# Designing a minibinder for a TerB family protein

The target is a TerB family tellurite resistance protein from a Bacteroidota bacterium, possibly just one domain of it.

Target sequence: MLYQLEKLNETEKELVLNAPAYITLLIAGADDDITESEIRRSLQLVHTKTYSESIDIQDIYEKIDRDFEDRLTDLIDSLPKTLQEREATILGELSKLNTILPKMDTKISSKYYQSLLSFATFIAQAAGGIVGFDKVSHREEKFVKLPMIKDPKLA

Starting binder, 64 residues: SDLTKSDRAQLRRSAAFGRKLSVRLAAAISDGKSSGQDIEDLVTLLEFVAMPVRWVIQNPSDDD

All structures and outcomes here are computed, and none has been checked by experiment.

The binder rests two helices against a mostly helical surface. Its first helix meets the target from Thr48 to Gln58. Its second lies across the target's Arg41 to Ser52 and Leu117 to Ala126, and its tail reaches target Lys153. Each trial makes one change to the working design, the best so far.

## Pro52Glu

Binder Pro52 packs against target Ser52 and Phe122. Does the Pro52Glu variant retain, exceed or fall short of the starting design's binding?

Prediction: It far exceeds it, and becomes the working design.

Glutamate keeps those contacts and forms a salt bridge with target Lys49, despite the like charge of target Glu53 nearby. The charge pairing probably helps, as may removing a proline from a helix.

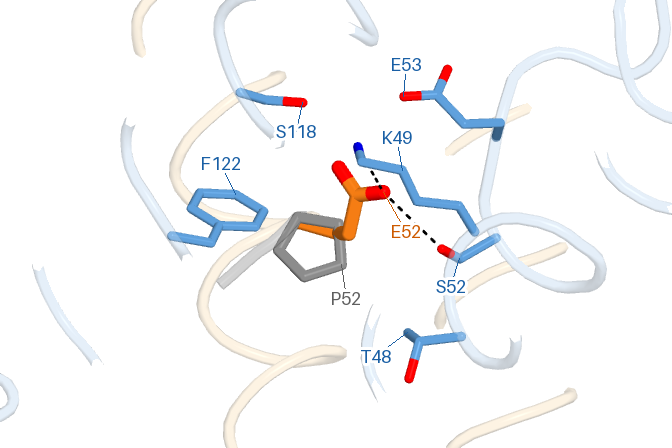
Pro52Glu near target Lys49, Ser52, Glu53 and Phe122, with the old side chain gray, the new one orange and target residues blue. Here and below, any dashes link polar atoms that lie close in one sampled model; the text follows the consensus of the predictions, so the two can differ.

## Thr44Ile

Binder Thr44 leans on target Gln44. How would you rate Thr44Ile for binding?

Prediction: Neutral, most likely, so threonine stays.

Isoleucine also reaches target Arg41, but extra hydrophobic bulk seems to earn little between these polar side chains.

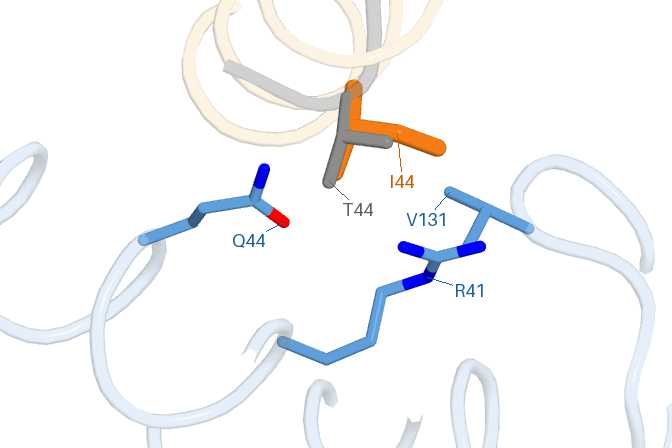
Thr44Ile beside target Arg41 and Gln44.

## Leu45Gln

Binder Leu45 also rests on target Gln44. If you tried Leu45Gln, what would you anticipate?

Prediction: An improvement, and the change is carried forward.

Glutamine still packs there and adds a hydrogen bond to target Gln44, while binder Asp41 loses its own bond to that residue. An amide plausibly suits this polar neighbor better than leucine does. Binder Ser14 also settles against target Ser52.

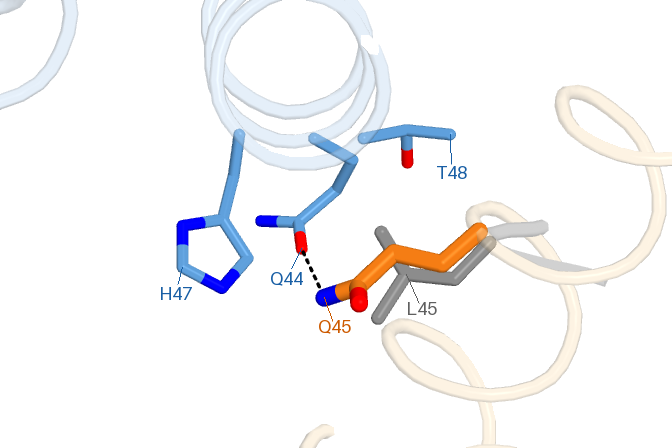
Leu45Gln with target Gln44, His47 and Thr48.

## Thr44Tyr

Binder Thr44 still contacts target Gln44. Does Thr44Tyr match, beat or trail the working design?

Prediction: It roughly matches it and is not adopted.

Like isoleucine, tyrosine packs on target Arg41 and Gln44. The position appears to have room for a larger side chain without rewarding it.

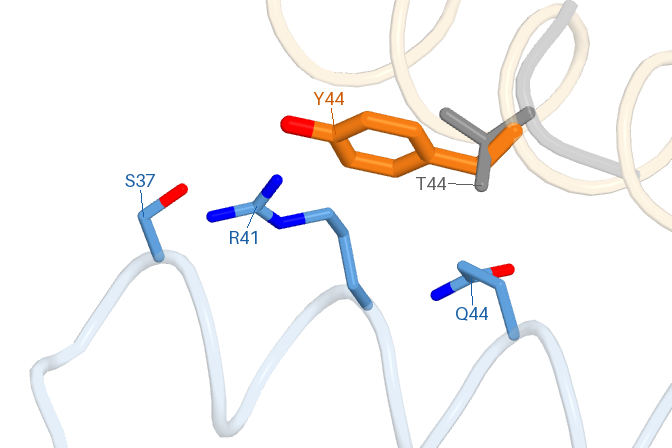
Thr44Tyr near target Ser37, Arg41 and Gln44.

## Trp55Asn

Binder Trp55 covers target Leu117, Ser118, Thr121 and Phe122. How would you rate Trp55Asn?

Prediction: Harmful, most likely, so tryptophan stays.

Asparagine reaches only target Phe122. A small amide probably cannot replace the broad surface that the indole ring lays on this helix.

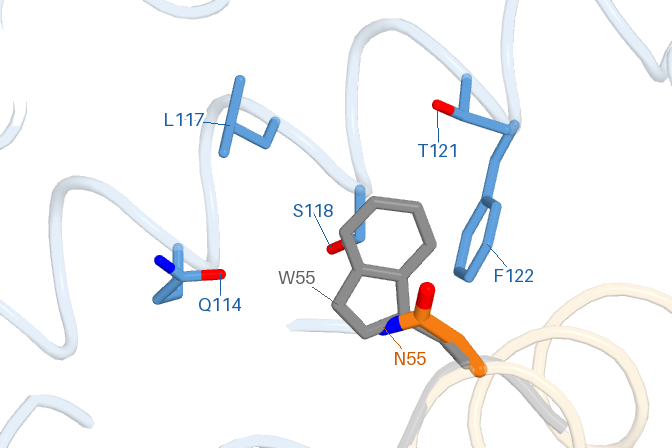
Trp55Asn facing target Leu117, Ser118, Thr121 and Phe122.

## Glu52Arg

Binder Glu52 pairs with target Lys49, hydrogen-bonds to target Ser52 and packs on target Phe122. What would you expect from Glu52Arg?

Prediction: A steep decline, so glutamate stays.

Arginine forms a salt bridge with target Glu53, but puts positive charge beside target Lys49 and loses target Ser52. Of the two charged neighbors, the lysine appears to be the one worth pairing with.

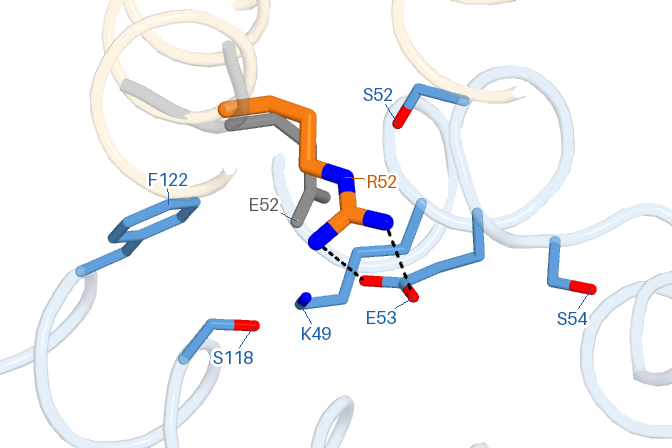
Glu52Arg among target Lys49, Ser52, Glu53 and Phe122.

## Phe17Leu

Binder Phe17 sits against target Thr48 and Tyr51. Does Phe17Leu retain, exceed or fall short of the working design's binding?

Prediction: It falls short and is dropped.

Leucine touches the same residues, so the contacts alone do not explain the decline. A flat ring may simply fit the target's tyrosine better.

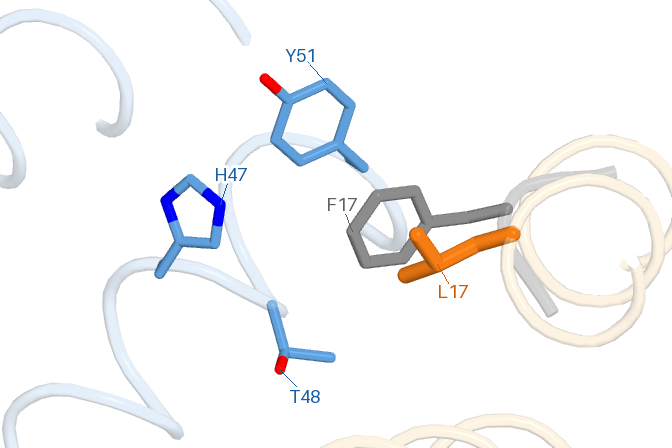
Phe17Leu beside target Thr48 and Tyr51.

## Asp63Ala

In the binder's tail, Asp63 forms a salt bridge with target Lys153. Is Asp63Ala beneficial, harmful or neutral?

Prediction: Neutral, most likely, and aspartate remains.

Alanine makes no lasting contact with the target. The lost bridge may be dispensable because binder Asp62 pairs with the same lysine.

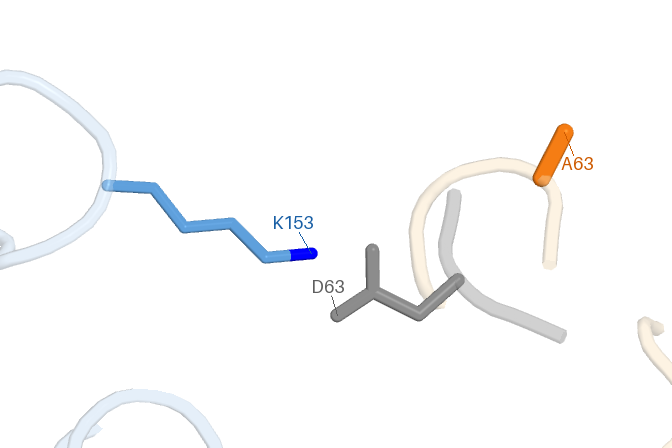
Asp63Ala near target Lys153.

## Phe48Ile

Binder Phe48 nestles among target Gln44, Leu45, Thr48 and Phe122. If you tried Phe48Ile, what would you anticipate?

Prediction: A large decline, so phenylalanine stays.

Isoleucine loses target Phe122 while keeping the other contacts, and binder Glu47 gains a salt bridge with target Arg41. Hydrophobicity alone seems insufficient, perhaps because the ring's reach is needed to span both target helices.

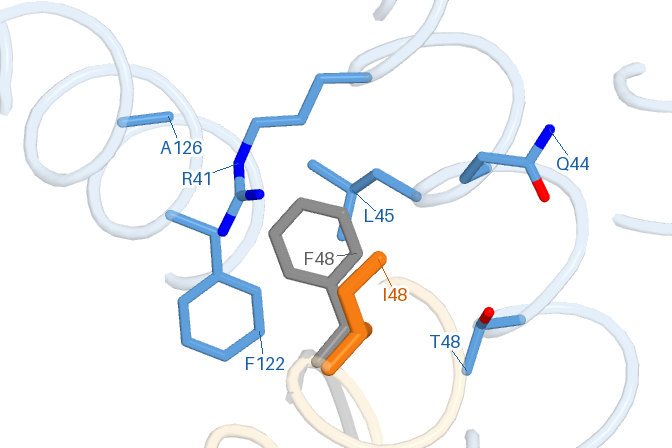
Phe48Ile among target Gln44, Leu45, Thr48 and Phe122.

## Met51Ile

Binder Met51 lies against target Phe122 and Gln125. Does Met51Ile match, beat or trail the working design?

Prediction: It trails far behind and is discarded.

Isoleucine keeps target Phe122 but misses Gln125, and neighboring binder Glu52 loses contact with target Ser52. A shorter, branched side chain probably fits less well than flexible methionine.

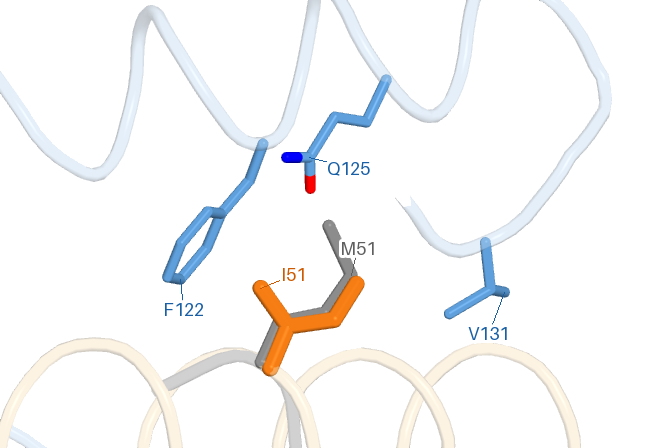
Met51Ile beside target Phe122 and Gln125.

## Phe48Asp

Binder Phe48 links target Gln44, Leu45 and Thr48 with target Phe122. How would you rate Phe48Asp?

Prediction: Very harmful, most likely, and it is not kept.

Aspartate makes a salt bridge with target Arg41 and still touches Leu45 and Thr48, but loses Gln44 and Phe122. The charge pair apparently cannot compensate for the missing ring in a partly nonpolar site.

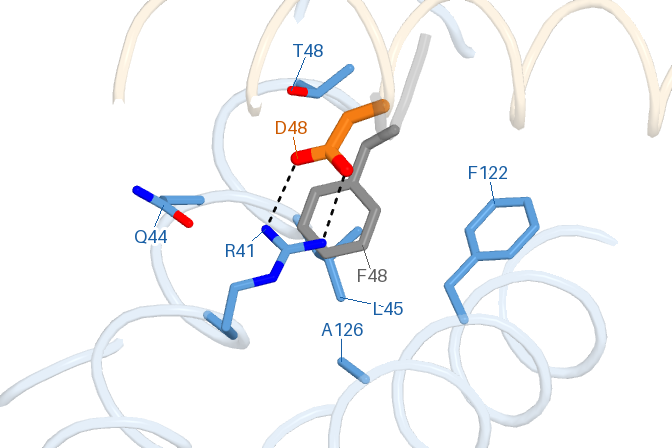
Phe48Asp with target Arg41, Leu45, Thr48 and Phe122.

## Gly32Pro

Gly32, in a binder loop, has no stable contact with the target. What would you expect from Gly32Pro?

Prediction: Essentially no change, so glycine remains.

Proline makes no stable contact either, and the loop seems to tolerate its rigidity. Binder Gln10, Ser14 and Glu52 lose contacts with target Ser52, at no evident cost.

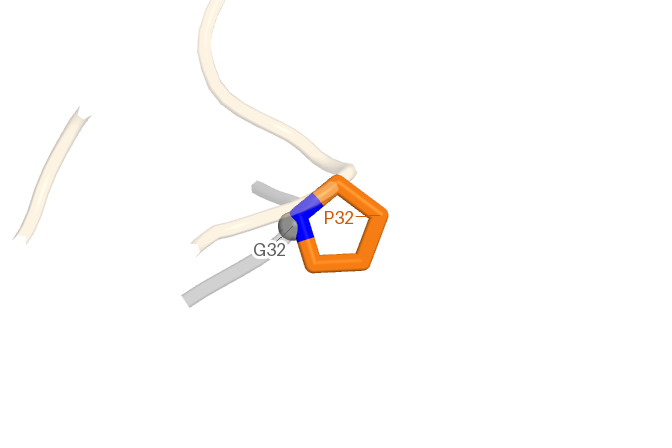
Gly32Pro, with no target residue close enough to draw.

## Phe48Asn

Binder Phe48 packs on target Gln44, Leu45, Thr48 and Phe122. Does Phe48Asn retain, exceed or fall short of the working design's binding?

Prediction: It falls far short and is dropped.

Asparagine hydrogen-bonds to target Arg41 and Thr48 but does not reach Phe122. Hydrophobic, charged and neutral polar replacements all lose that contact and all fare much worse, which suggests that the aromatic packing matters.

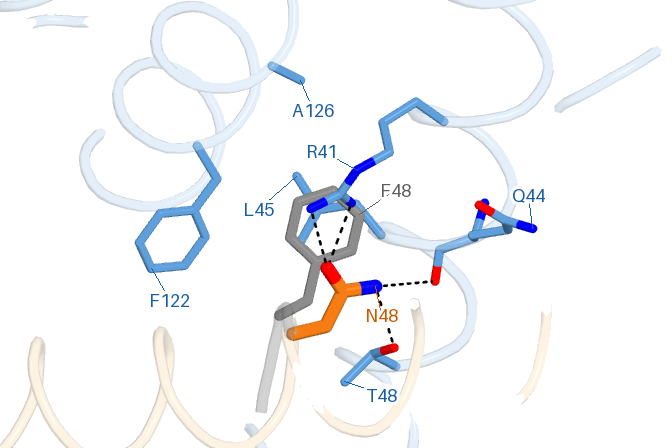
Phe48Asn among target Arg41, Leu45, Thr48 and Phe122.

## Arg13Met

Binder Arg13 hydrogen-bonds to target Gln58 and the backbone of target Thr50, Tyr51 and Glu53, and packs on target Tyr51 and Ile55. How would you rate Arg13Met?

Prediction: Neutral, most likely, and arginine remains.

Methionine keeps only the packing on target Ile55, and the contacts do not explain why this costs so little. Exposed hydrogen bonds may offer little advantage over bonds to water.

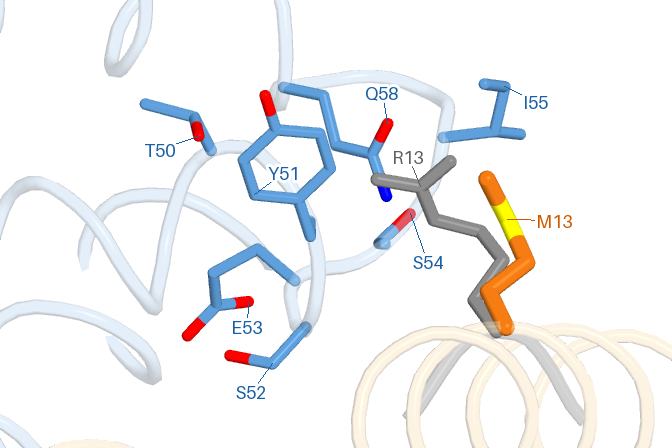
Arg13Met near target Thr50, Tyr51, Glu53, Ile55 and Gln58.

## Trp55Glu

Binder Trp55 spreads over target Leu117, Ser118, Thr121 and Phe122. If you tried Trp55Glu, what would you anticipate?

Prediction: A large decline, so tryptophan stays.

Glutamate hydrogen-bonds to target Ser118 and touches Phe122 but, like asparagine, leaves Leu117 and Thr121. Lost coverage probably hurts both variants, and a charge on this patch may add to the cost.

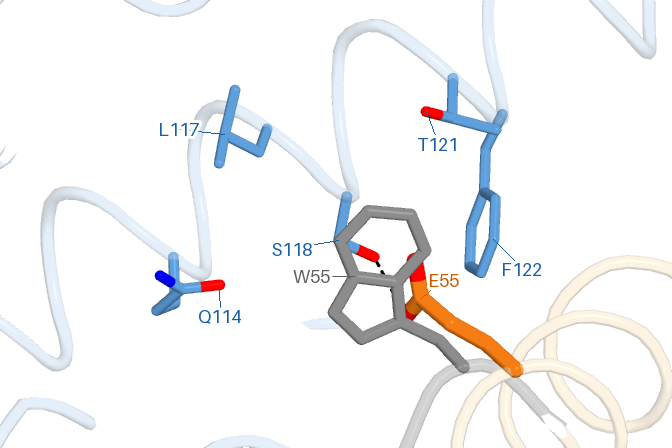
Trp55Glu facing target Leu117, Ser118, Thr121 and Phe122.

## Ser34Ala

Ser34 lies in a binder loop, without lasting target contact. Does Ser34Ala match, beat or trail the working design?

Prediction: It roughly matches it and is not adopted.

Alanine also stays clear of the target, so the missing hydroxyl presumably has little bearing on the interface.

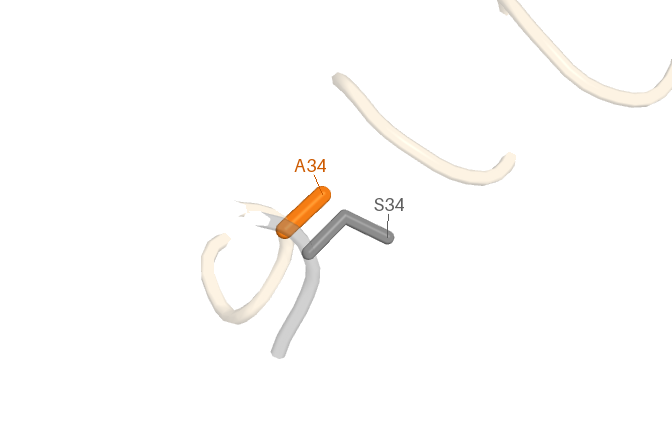
Ser34Ala, with no target residue near enough to show.

## Val49Arg

Binder Val49 only grazes target Thr48. Is Val49Arg beneficial, harmful or neutral?

Prediction: Very harmful, most likely, so valine stays.

Arginine packs on target Thr48, while binder Ser6 loses its bond to target Lys111 and binder Gln10 parts from target Glu53. The long, charged side chain may disturb how the binder's helices sit.

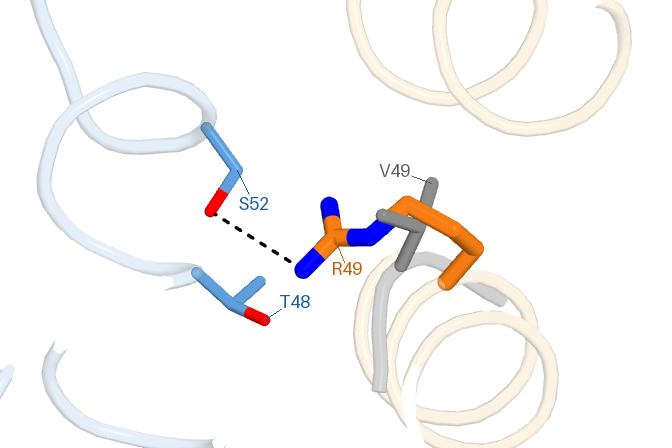
Val49Arg beside target Thr48 and Ser52.

## The final design

The best design carries Pro52Glu and Leu45Gln. It is predicted to bind far better than the starting design, with a confidently modelled interface.

Final sequence: SDLTKSDRAQLRRSAAFGRKLSVRLAAAISDGKSSGQDIEDLVTQLEFVAMEVRWVIQNPSDDD

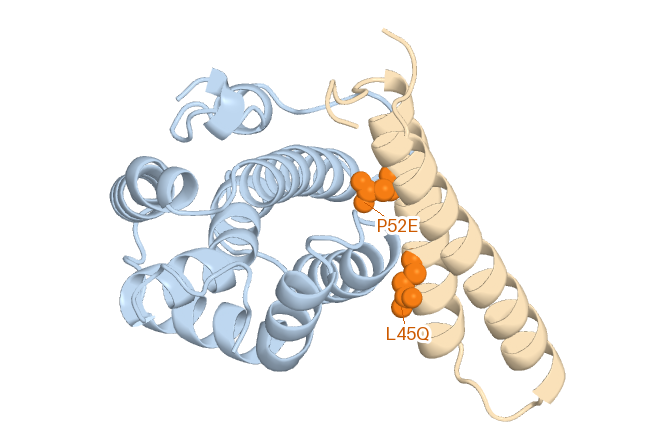
The final complex, with the target pale blue, the binder pale orange and the side chains that differ from the start as orange spheres.

## What this target wants from a binder

The predictions favor large, largely nonpolar side chains around target Phe122: phenylalanine at binder position 48, flexible methionine at 51 and tryptophan at 55. On the binder's first helix, they prefer phenylalanine to leucine at 17, against target Tyr51. They also favor matched polar partners, with glutamate at binder position 52 for target Lys49 and glutamine at 45 for target Gln44.

Binder positions 13, 32, 34, 44 and 63 tolerate the changes tried, without predicted gain. The predictions argue against arginine at binder position 49 or 52, isoleucine at 48 or 51, and trading the rings at 48 and 55 for smaller polar groups, even when these make a new hydrogen bond or salt bridge.